Student: One face of this target has a tryptophan on a strand, with other aromatic residues nearby and helices alongside. The protein is an archaeal non-specific serine/threonine protein kinase.

Its sequence is: MNPNDCNLNYVWPSWLLLKCIAKGAEADIYITSWNGQNSILKIRKKKDYRVHSLDTRIRTLRTIREAKMISESKSFGIPTPLVYFVDEKKCKIYLQFIKGKLVRDLSLKQIVKTCKEIGKMVGTLHRNGIMHGDLTTSNFILSQKRLVILDFGLSQKTGAIDDYAIDLRLFKEVLNSAHALIVDDAWISFVRGYRSILGKTLTEKVINEVSVIEKRGRYANVV

The starting minibinder, 63 residues long, is: MKIKYFKETLIGDDYEKEEITKEEFKKLLKEYAKSDDPYKKNSAEFYLKYRSLSGAIYIENVN

Co-folded model of the target and the binder:
């Protein structure tokens, strides 16, 4: 088996093997060992289409920002991977490897059940002015009956309802595309959790904006 | 209004969470910044520089 394959569905074969879990537009994610611990290593790679000094500044800033967003989310009581080490100069983040099962890979009944807790986590993020930016069922791991959120690489601070709606729209689209049989039940469960944290008034504003975005998407391809 | 302080100790592939006092947090922050353990040292240095922690010690804001 090639330990360098990057695949979100990749089964963990051994703590000694280097494995690529994911390839992103900005960064690659590996399984490795750091300071005697199983670790996720995220490396922001150089982009040849950028001037070198600009590329270095962008990658460094994004590396620091991601570590800060993980830390801030944890300070609000959200389960996140531990940040083991930040190498700012090499644009590397070493994170705790979370043993568990991706929400995407759970049974349909379990996915619906976990969506309430996902809603609470996202509501907590939005209440504290954080947009995650990549809410997919592949970015949540169920570990020892605790749900852990992953990948703050696209996250940002924001007070805008429109940004919160973008987060929710993405999650709903993942439910529609990957989990169509349970989308209605899963979405209801998610919104219930979200509302329990963010409150009725703000939740309704965000949900209304999700509907607006969905209508734009349906009509944008009609010429 | 209320801040809680925590210490997290790595145990194999997992960790143990312990609530600590503000005084213990300040003490550990200074101790960790001088530590030979790169996990403790990086956690403390990152906090001192960016006022955010996700490692060996951290805070939670509770209401």
């Amino acid at each position: 088996m090639n330990p360098n394959d990057c695949n979100l569905n990749y089964v963990w074969p051994s703590w000694l093997l280097l494995k690529c879990i994911a390839k992103g537009a900005e960064a690659d994610i590996y399984i490795t060992s750091w300071n005697g611990q199983n670790s996720i290593l995220k490396i922001r790679k150089k982009k040849d289409y950028r001037v070198h000094s600009l590329d270095t500044r962008i990658r460094t800033l994004r590396t620091i920002r991601e570590a800060k967003m993980i830390s801030e989310s944890k300070s609000f009581g959200i389960p996140t991977p531990l940040v083991y080490f930040v190498d700012e100069k090499k644009c590397k983040i070493y994170l705790q490897f979370i043993k568990g099962k991706l929400v995407r890979d759970l049974s349909l009944k379990q996915i619906v059940k976990t969506c309430k807790e996902i809603g609470k986590m996202v509501g907590t993020l939005h209440r504290n002015g954080i947009m995650h930016g990549d809410l997919t069922t592949s970015n949540f791991i169920l570990s020892q009956k605790r749900l852990v959120i992953l990948d703050f690489g696209l996250s940002q601070k924001t007070g805008a309802i429109d940004d919160y709606a973008i987060d929710l729209r993405l999650f709903k689209e993942v439910l529609n595309s990957a989990h169509a049989l349970i989308v209605d039940d899963a979405w209801i469960s998610f919104v219930r959790g979200y509302r329990s944290i963010l409150g009725k008034t703000l939740t309704e504003k965000v949900i209304n904006e999700v509907s607006v975005i969905e209508k734009r998407g349906r009509y944008a391809n009609v010429v | 209004m209320k801040i809680k302080y925590f210490k997290e100790t790595l145990i194999g592939d997992d960790y143990e969470k312990e609530e600590i006092t503000k005084e213990e947090f300040k003490k550990l922050l200074k101790e960790y910044a001088k530590s030979d353990d790169p996990y403790k040292k990086n956690s403390a240095e990152f906090y001192l520089k960016y006022r955010s922690l996700s490692g060996a010690i951290y805070i939670e804001n509770v209401n």

How do we compare variants?

Tutor: That tryptophan is the target's W34. Each round makes one mutation in the baseline, the best binder so far, and ranks the variant against it. The structures and binding effects are all model predictions, so experiments might show something different.

Student: We begin with D37Q, at a binder loop aspartate that grazes the target's N35. Does the binder hold on any differently?

Tutor: Yes, it is predicted to lose some hold, so the starting design remains the baseline. The variant has no reliable placement on the target. Aspartate just before a helix often stabilizes the first turn, which glutamine may do less well.

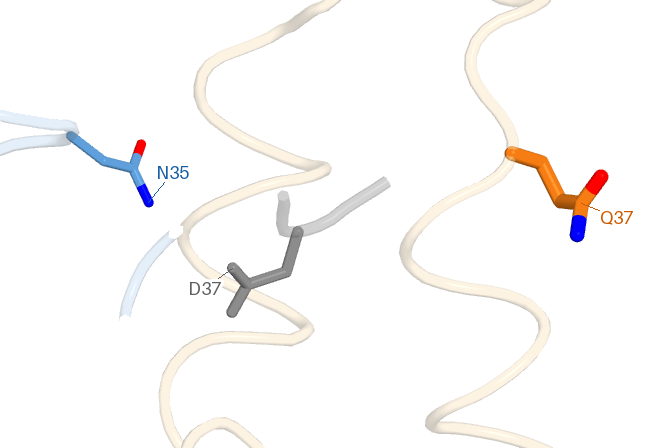
D37Q is laid onto the earlier pose near target N35, with the old side chain gray, the new one orange and the target residue blue. In every panel, a dashed line is a polar contact in that particular model; the discussion ignores those that don't recur across predictions.

Student: The binder's loop residue L53 only brushes the target's S71. Is L53G neutral for binding?

Tutor: No, the predicted benefit is large, and L53G joins the baseline. G53 makes a backbone hydrogen bond to S71. Elsewhere, binder G12 gains a backbone hydrogen bond to target Q37, while binder E8 loses its salt bridge to target K74. Glycine probably lets the loop bend in a way that leucine resists.

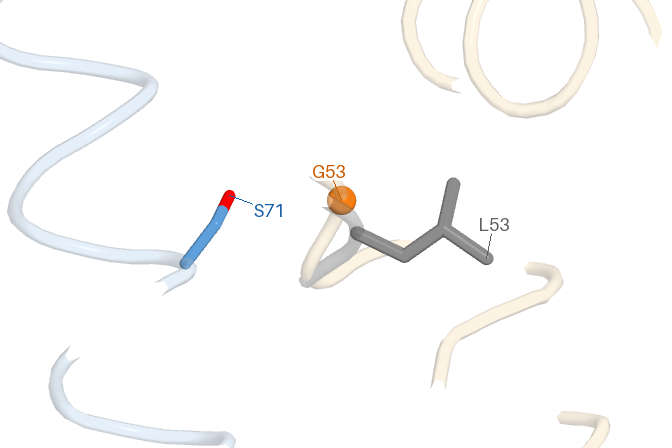
L53G is shown beside target S71.

Student: P38, in the binder's second helix, rests against the target's W34, N35 and F85. Is P38Y a stronger binder?

Tutor: No, it is predicted to be far weaker, and proline stays. No convincing complex emerges. Proline's compact ring suits the start of a helix, and tyrosine may be too bulky for this spot.

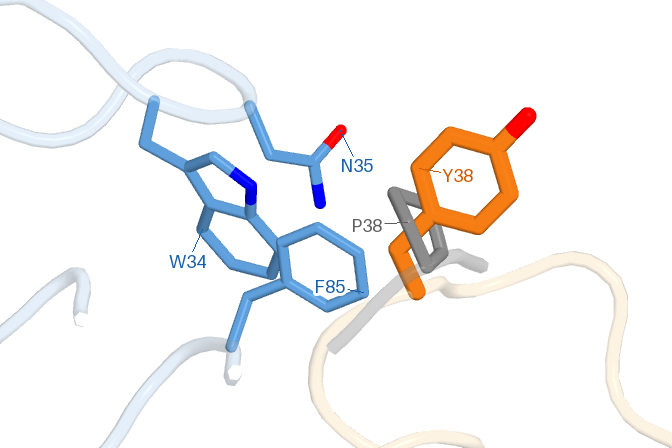
P38Y is shown with target W34, N35 and F85.

Student: The binder's loop residue S52 lightly touches the target's K68 and S71. True or false: S52K would impair recognition.

Tutor: False; predicted recognition improves, and S52K is carried forward. K52 lies against K68 and forms a salt bridge with the target's E72. Its reach and positive charge plausibly outweigh the loss of hydrogen bonding between binder S54 and target S71.

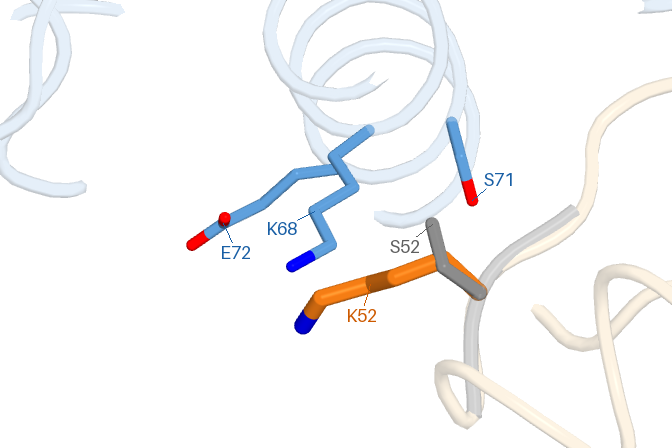
S52K is shown with target K68, S71 and E72.

Student: Suppose we swap in I59W, where the binder's third strand skims the target's S75. Would that be an upgrade?

Tutor: No, a large predicted downgrade, so I59 stays. Tryptophan does press against S75, but binder N61 loses a hydrogen bond to that same residue. The big ring may disturb how the strand sits.

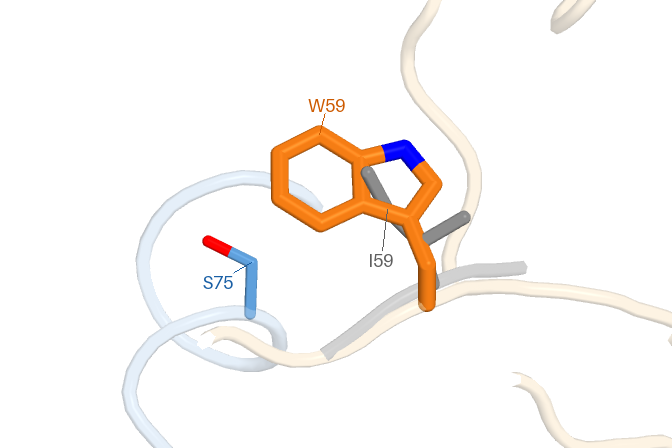
I59W is shown beside target S75.

Student: N42, in the binder's second helix, contacts the target's F85 and V86 and hydrogen-bonds to the V86 backbone. Does N42Q change the binder's hold?

Tutor: Yes, the modelled hold is much weaker, and the baseline stands. Glutamine still touches both residues but loses the hydrogen bond. Its extra methylene probably carries the amide out of position.

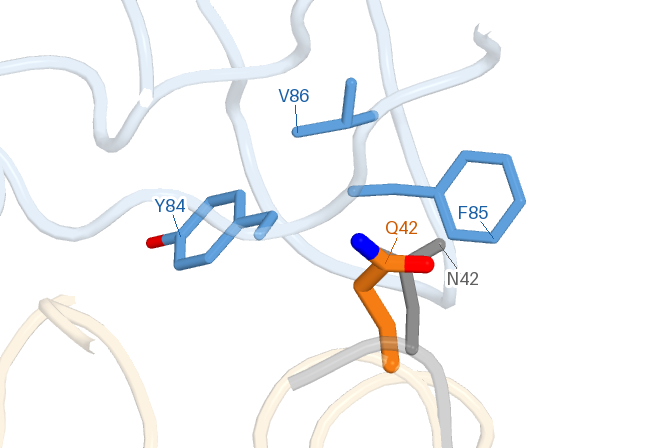
N42Q is shown with target Y84, F85 and V86.

Student: The binder's loop residue G55 makes only glancing contact with the target's L82 and V83. Is G55N a neutral change?

Tutor: No, it is predicted to be highly detrimental, so glycine remains. Asparagine contacts the target's K74, L82 and V83, hydrogen-bonding to K74 and the V83 backbone. However, its binder neighbour S54 loses its packing against target I70 and S71. Making room for a side chain seems to unseat the loop.

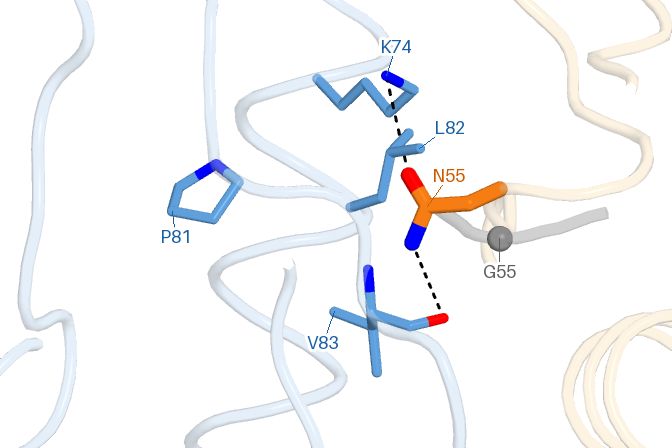
G55N is shown with target K74, P81, L82 and V83.

Student: Y50, in the binder's second helix, lies against the target's I64, K68 and E88, with a hydrogen bond to E88. Does Y50W bind more strongly?

Tutor: No, computed binding is far weaker, and Y50 is kept. Tryptophan still meets I64 and K68 but loses E88, and binder N42 loses its backbone hydrogen bond to target V86. Tyrosine likely has both the ring size to fit and a hydroxyl placed to reach the carboxylate.

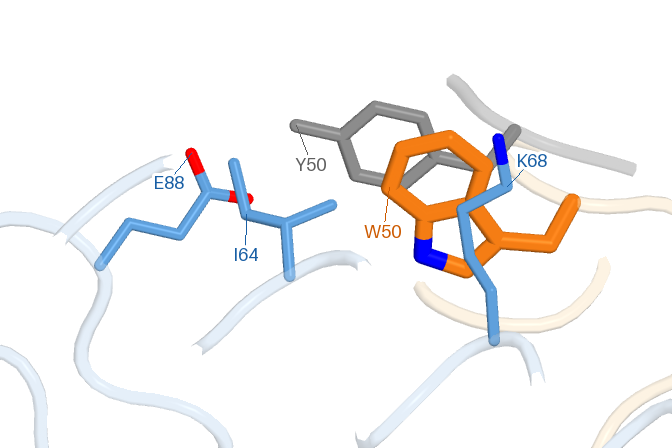
Y50W is shown with target I64, K68 and E88.

Student: Y15, on the binder's second strand, touches the target's L82 and hydrogen-bonds to its R146. True or false: Y15L would impair recognition.

Tutor: True, predicted recognition suffers badly, and the baseline is unchanged. The variant cannot be placed with confidence. Leucine is shorter and has no hydroxyl, so it presumably cannot serve both L82 and R146.

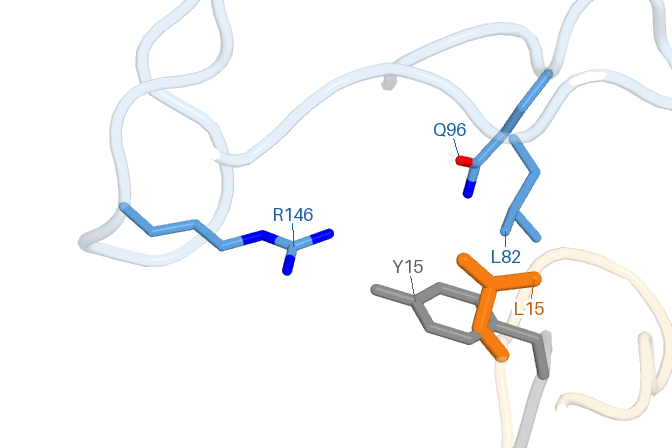
Y15L is laid onto the earlier pose, with target L82, Q96 and R146.

Student: Suppose Y50E replaces the binder tyrosine that meets the target's I64, K68 and E88. Is that an upgrade?

Tutor: No, a steep downgrade in the predictions, so it is dropped. No dependable binding arrangement appears. Although glutamate could in principle pair with K68, it removes the ring and probably puts a negative charge beside E88.

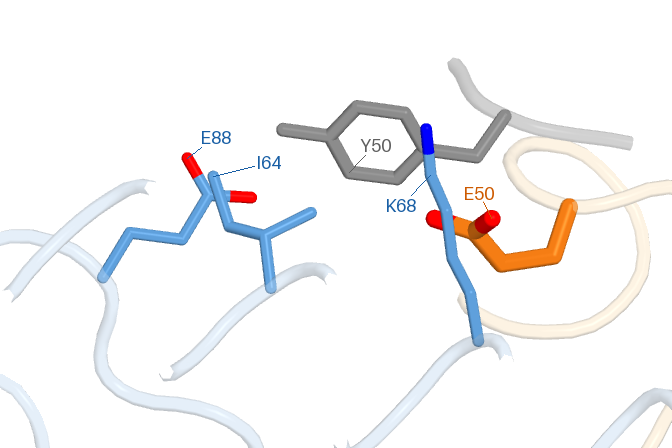
Y50E is shown with target I64, K68 and E88.

Student: N42R replaces the binder asparagine that sits on the target's F85 and bonds to its V86 backbone. Is the hold any different?

Tutor: Yes, it is expected to be far poorer, and N42 stays. The binder's position becomes uncertain. Together with the glutamine result, this suggests a site that suits a short amide and has little room for anything longer.

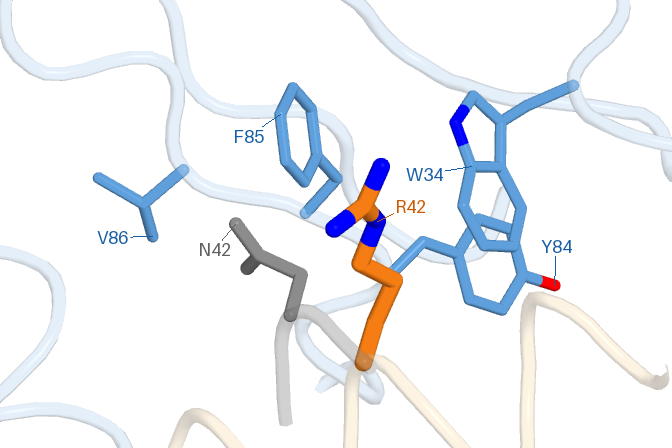
N42R is shown with target W34, Y84, F85 and V86.

Student: Y39, in the binder's second helix, nestles against the target's W34 and Y84. Is Y39S neutral as far as binding goes?

Tutor: No, the predicted harm is large, so tyrosine is retained. There is no trustworthy bound structure to inspect, but serine is probably too small and polar to cover those aromatic side chains.

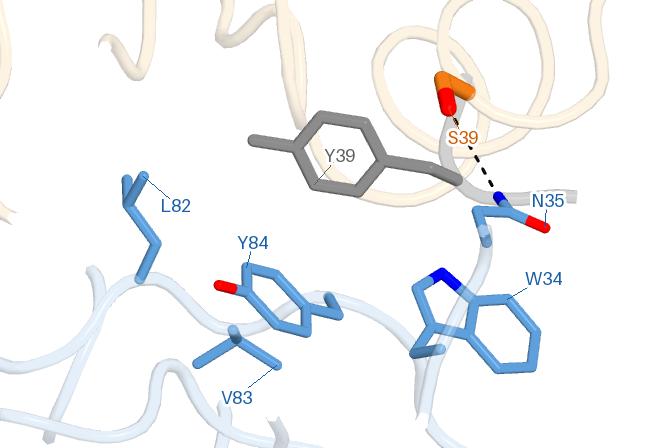
Y39S is shown with target W34, N35, L82, V83 and Y84.

Student: The binder's G53 hydrogen-bonds through its backbone to the target's S71. Is G53A a stronger binder?

Tutor: No, it is modelled as much weaker, and G53 remains. Alanine keeps the hydrogen bond, so that contact doesn't explain the result. With both alanine and leucine far behind glycine, the loop likely needs a backbone shape that disfavors a side chain.

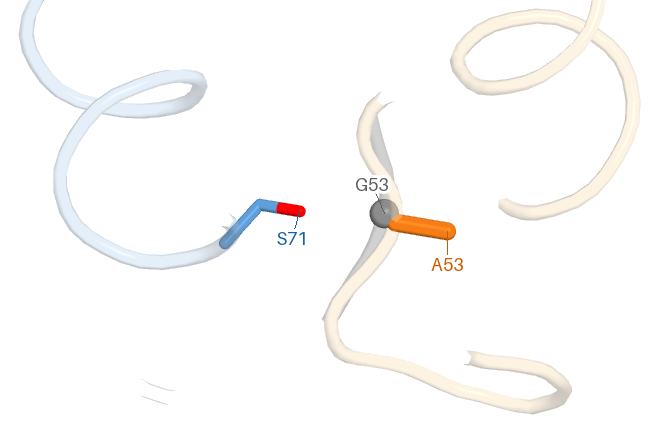
G53A is shown beside target S71.

Student: The binder's loop residue G12 makes a backbone hydrogen bond to the target's Q37. True or false: G12N would impair recognition.

Tutor: True, predicted recognition declines, and the baseline holds. Asparagine finds no lasting contact with the target, and binder L10 comes away from target Q37 and Y84. Despite new contacts elsewhere, glycine may be better at turning this loop toward the target.

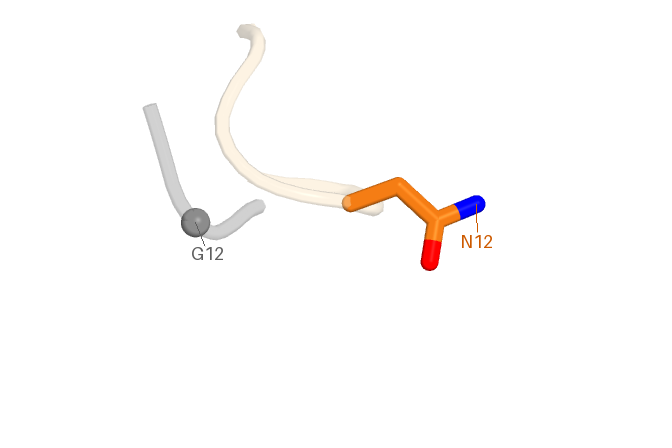
G12N is shown with the old binder laid onto the new pose and no target residue near enough to draw.

Student: Suppose we put in G55F, at the binder glycine that grazes the target's L82 and V83. Would binding get an upgrade?

Tutor: No, a major predicted downgrade, so G55 stays. Phenylalanine reaches the target's V83 and V86, but binder N42 no longer packs against V86, and binder K52 leaves target K68. As with asparagine, the added side chain appears to displace its neighbours.

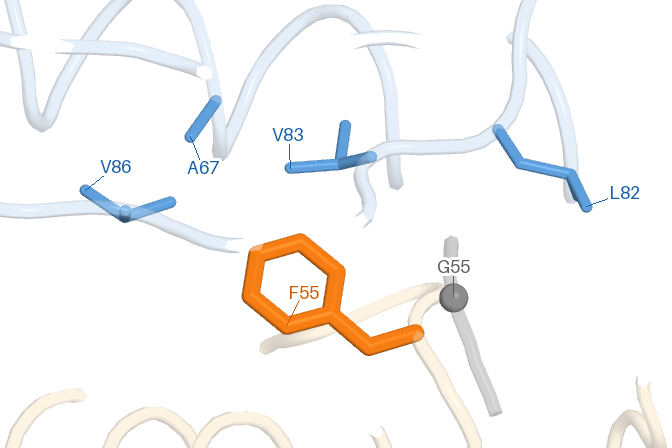
G55F is shown with target A67, L82, V83 and V86.

Student: In the baseline, E8 on the binder's first strand leans on the target's L82. With E8V, does the binder hold on differently?

Tutor: Yes, it is predicted to hold on better, and E8V enters the baseline. Valine also touches L82, so the contacts alone don't explain the gain. A nonpolar side chain that favors strands probably suits this spot better than a glutamate that no longer pairs with the target's K74.

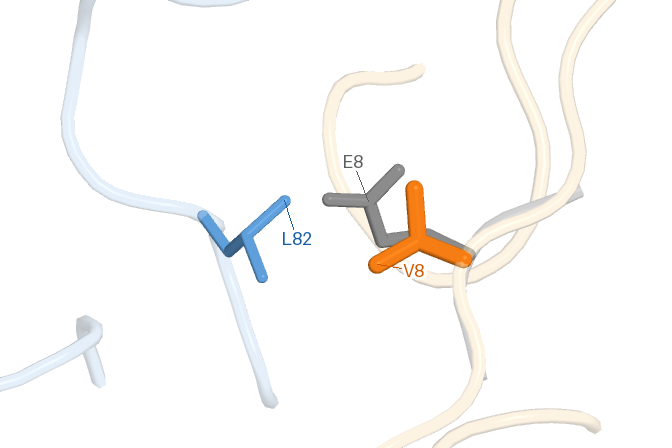
E8V is shown beside target L82.

Student: Y50Q replaces the binder tyrosine that lies on the target's I64 and K68 and bonds to its E88. Is that neutral?

Tutor: No, it is computed to be very detrimental, and Y50 stays. The variant finds no well-defined position on the target. Glutamine can form hydrogen bonds, but it presumably lacks the reach and flat packing surface of tyrosine.

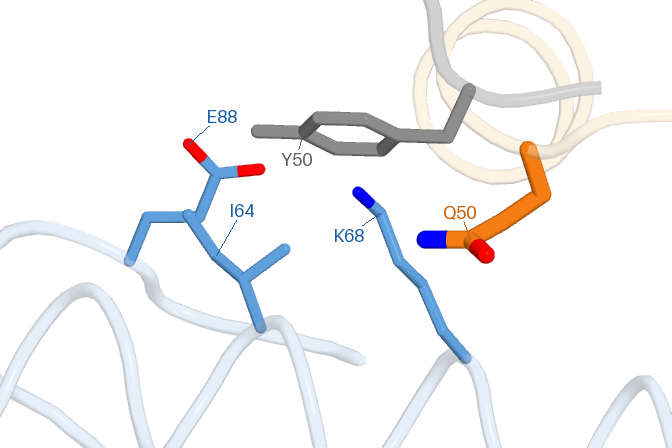
Y50Q is laid onto the earlier pose, with target I64, K68 and E88.

Student: The binder's loop residue D13 forms a salt bridge with the target's K99. Is D13G a stronger binder?

Tutor: No, it is predicted to be weaker, so D13 is kept. Glycine gives up the salt bridge and merely brushes the target's Q37. Binder G12 and N42 also lose their hydrogen bonds to target Q37 and V86, respectively. The charge pair may help anchor this loop.

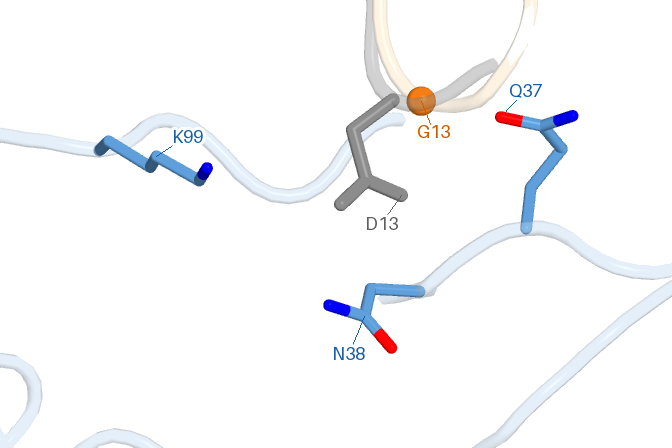
D13G is shown with target Q37, N38 and K99.

Student: Which design ranks highest overall?

Tutor: The one carrying L53G+S52K+E8V. It ranks far above the start, and its interface is predicted with confidence.

Its sequence is: MKIKYFKVTLIGDDYEKEEITKEEFKKLLKEYAKSDDPYKKNSAEFYLKYRKGSGAIYIENVN

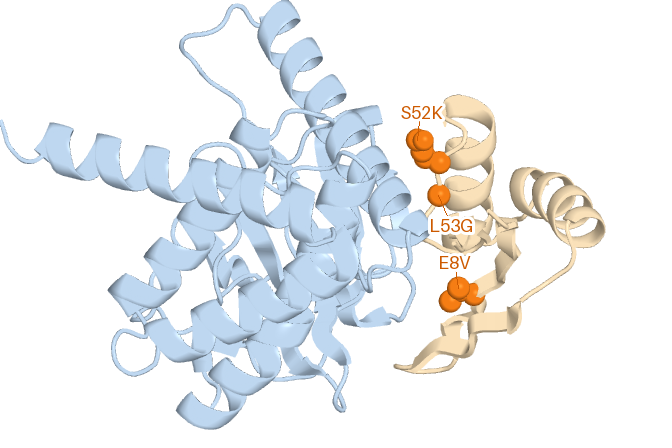
The whole final complex shows the target in pale blue and the binder in pale orange, with side chains that differ from the start as orange spheres.

Student: So what does this target want from a binder?

Tutor: The predictions favor a closely fitted second helix. Compact P38 and aromatic Y39 cover the target patch of W34, Y84 and F85, and the short amide of N42 reaches the target's V86 backbone. Y50 supplies a ring for target I64 and K68 and a hydroxyl for E88, and it beats tryptophan, glutamate and glutamine. Binder F46 and K49 add packing and a salt bridge, though no round tests them.

On the binder's strands, the predictions favor tyrosine at 15, spanning target L82 and R146, and valine over glutamate at 8. In its loops, they favor glycine at 12, 53 and 55, aspartate at 13 facing target K99, and aspartate at 37 by target N35. Lysine is preferred to serine at 52, although its salt bridge to target E72 is absent from the final model.

They disfavor adding side chains at those glycines, lengthening N42, removing the interface tyrosine rings, and putting large aromatics at binder positions 38 or 59. A mutation can add contacts and still rank far lower, so weigh each new contact against what its neighbours lose.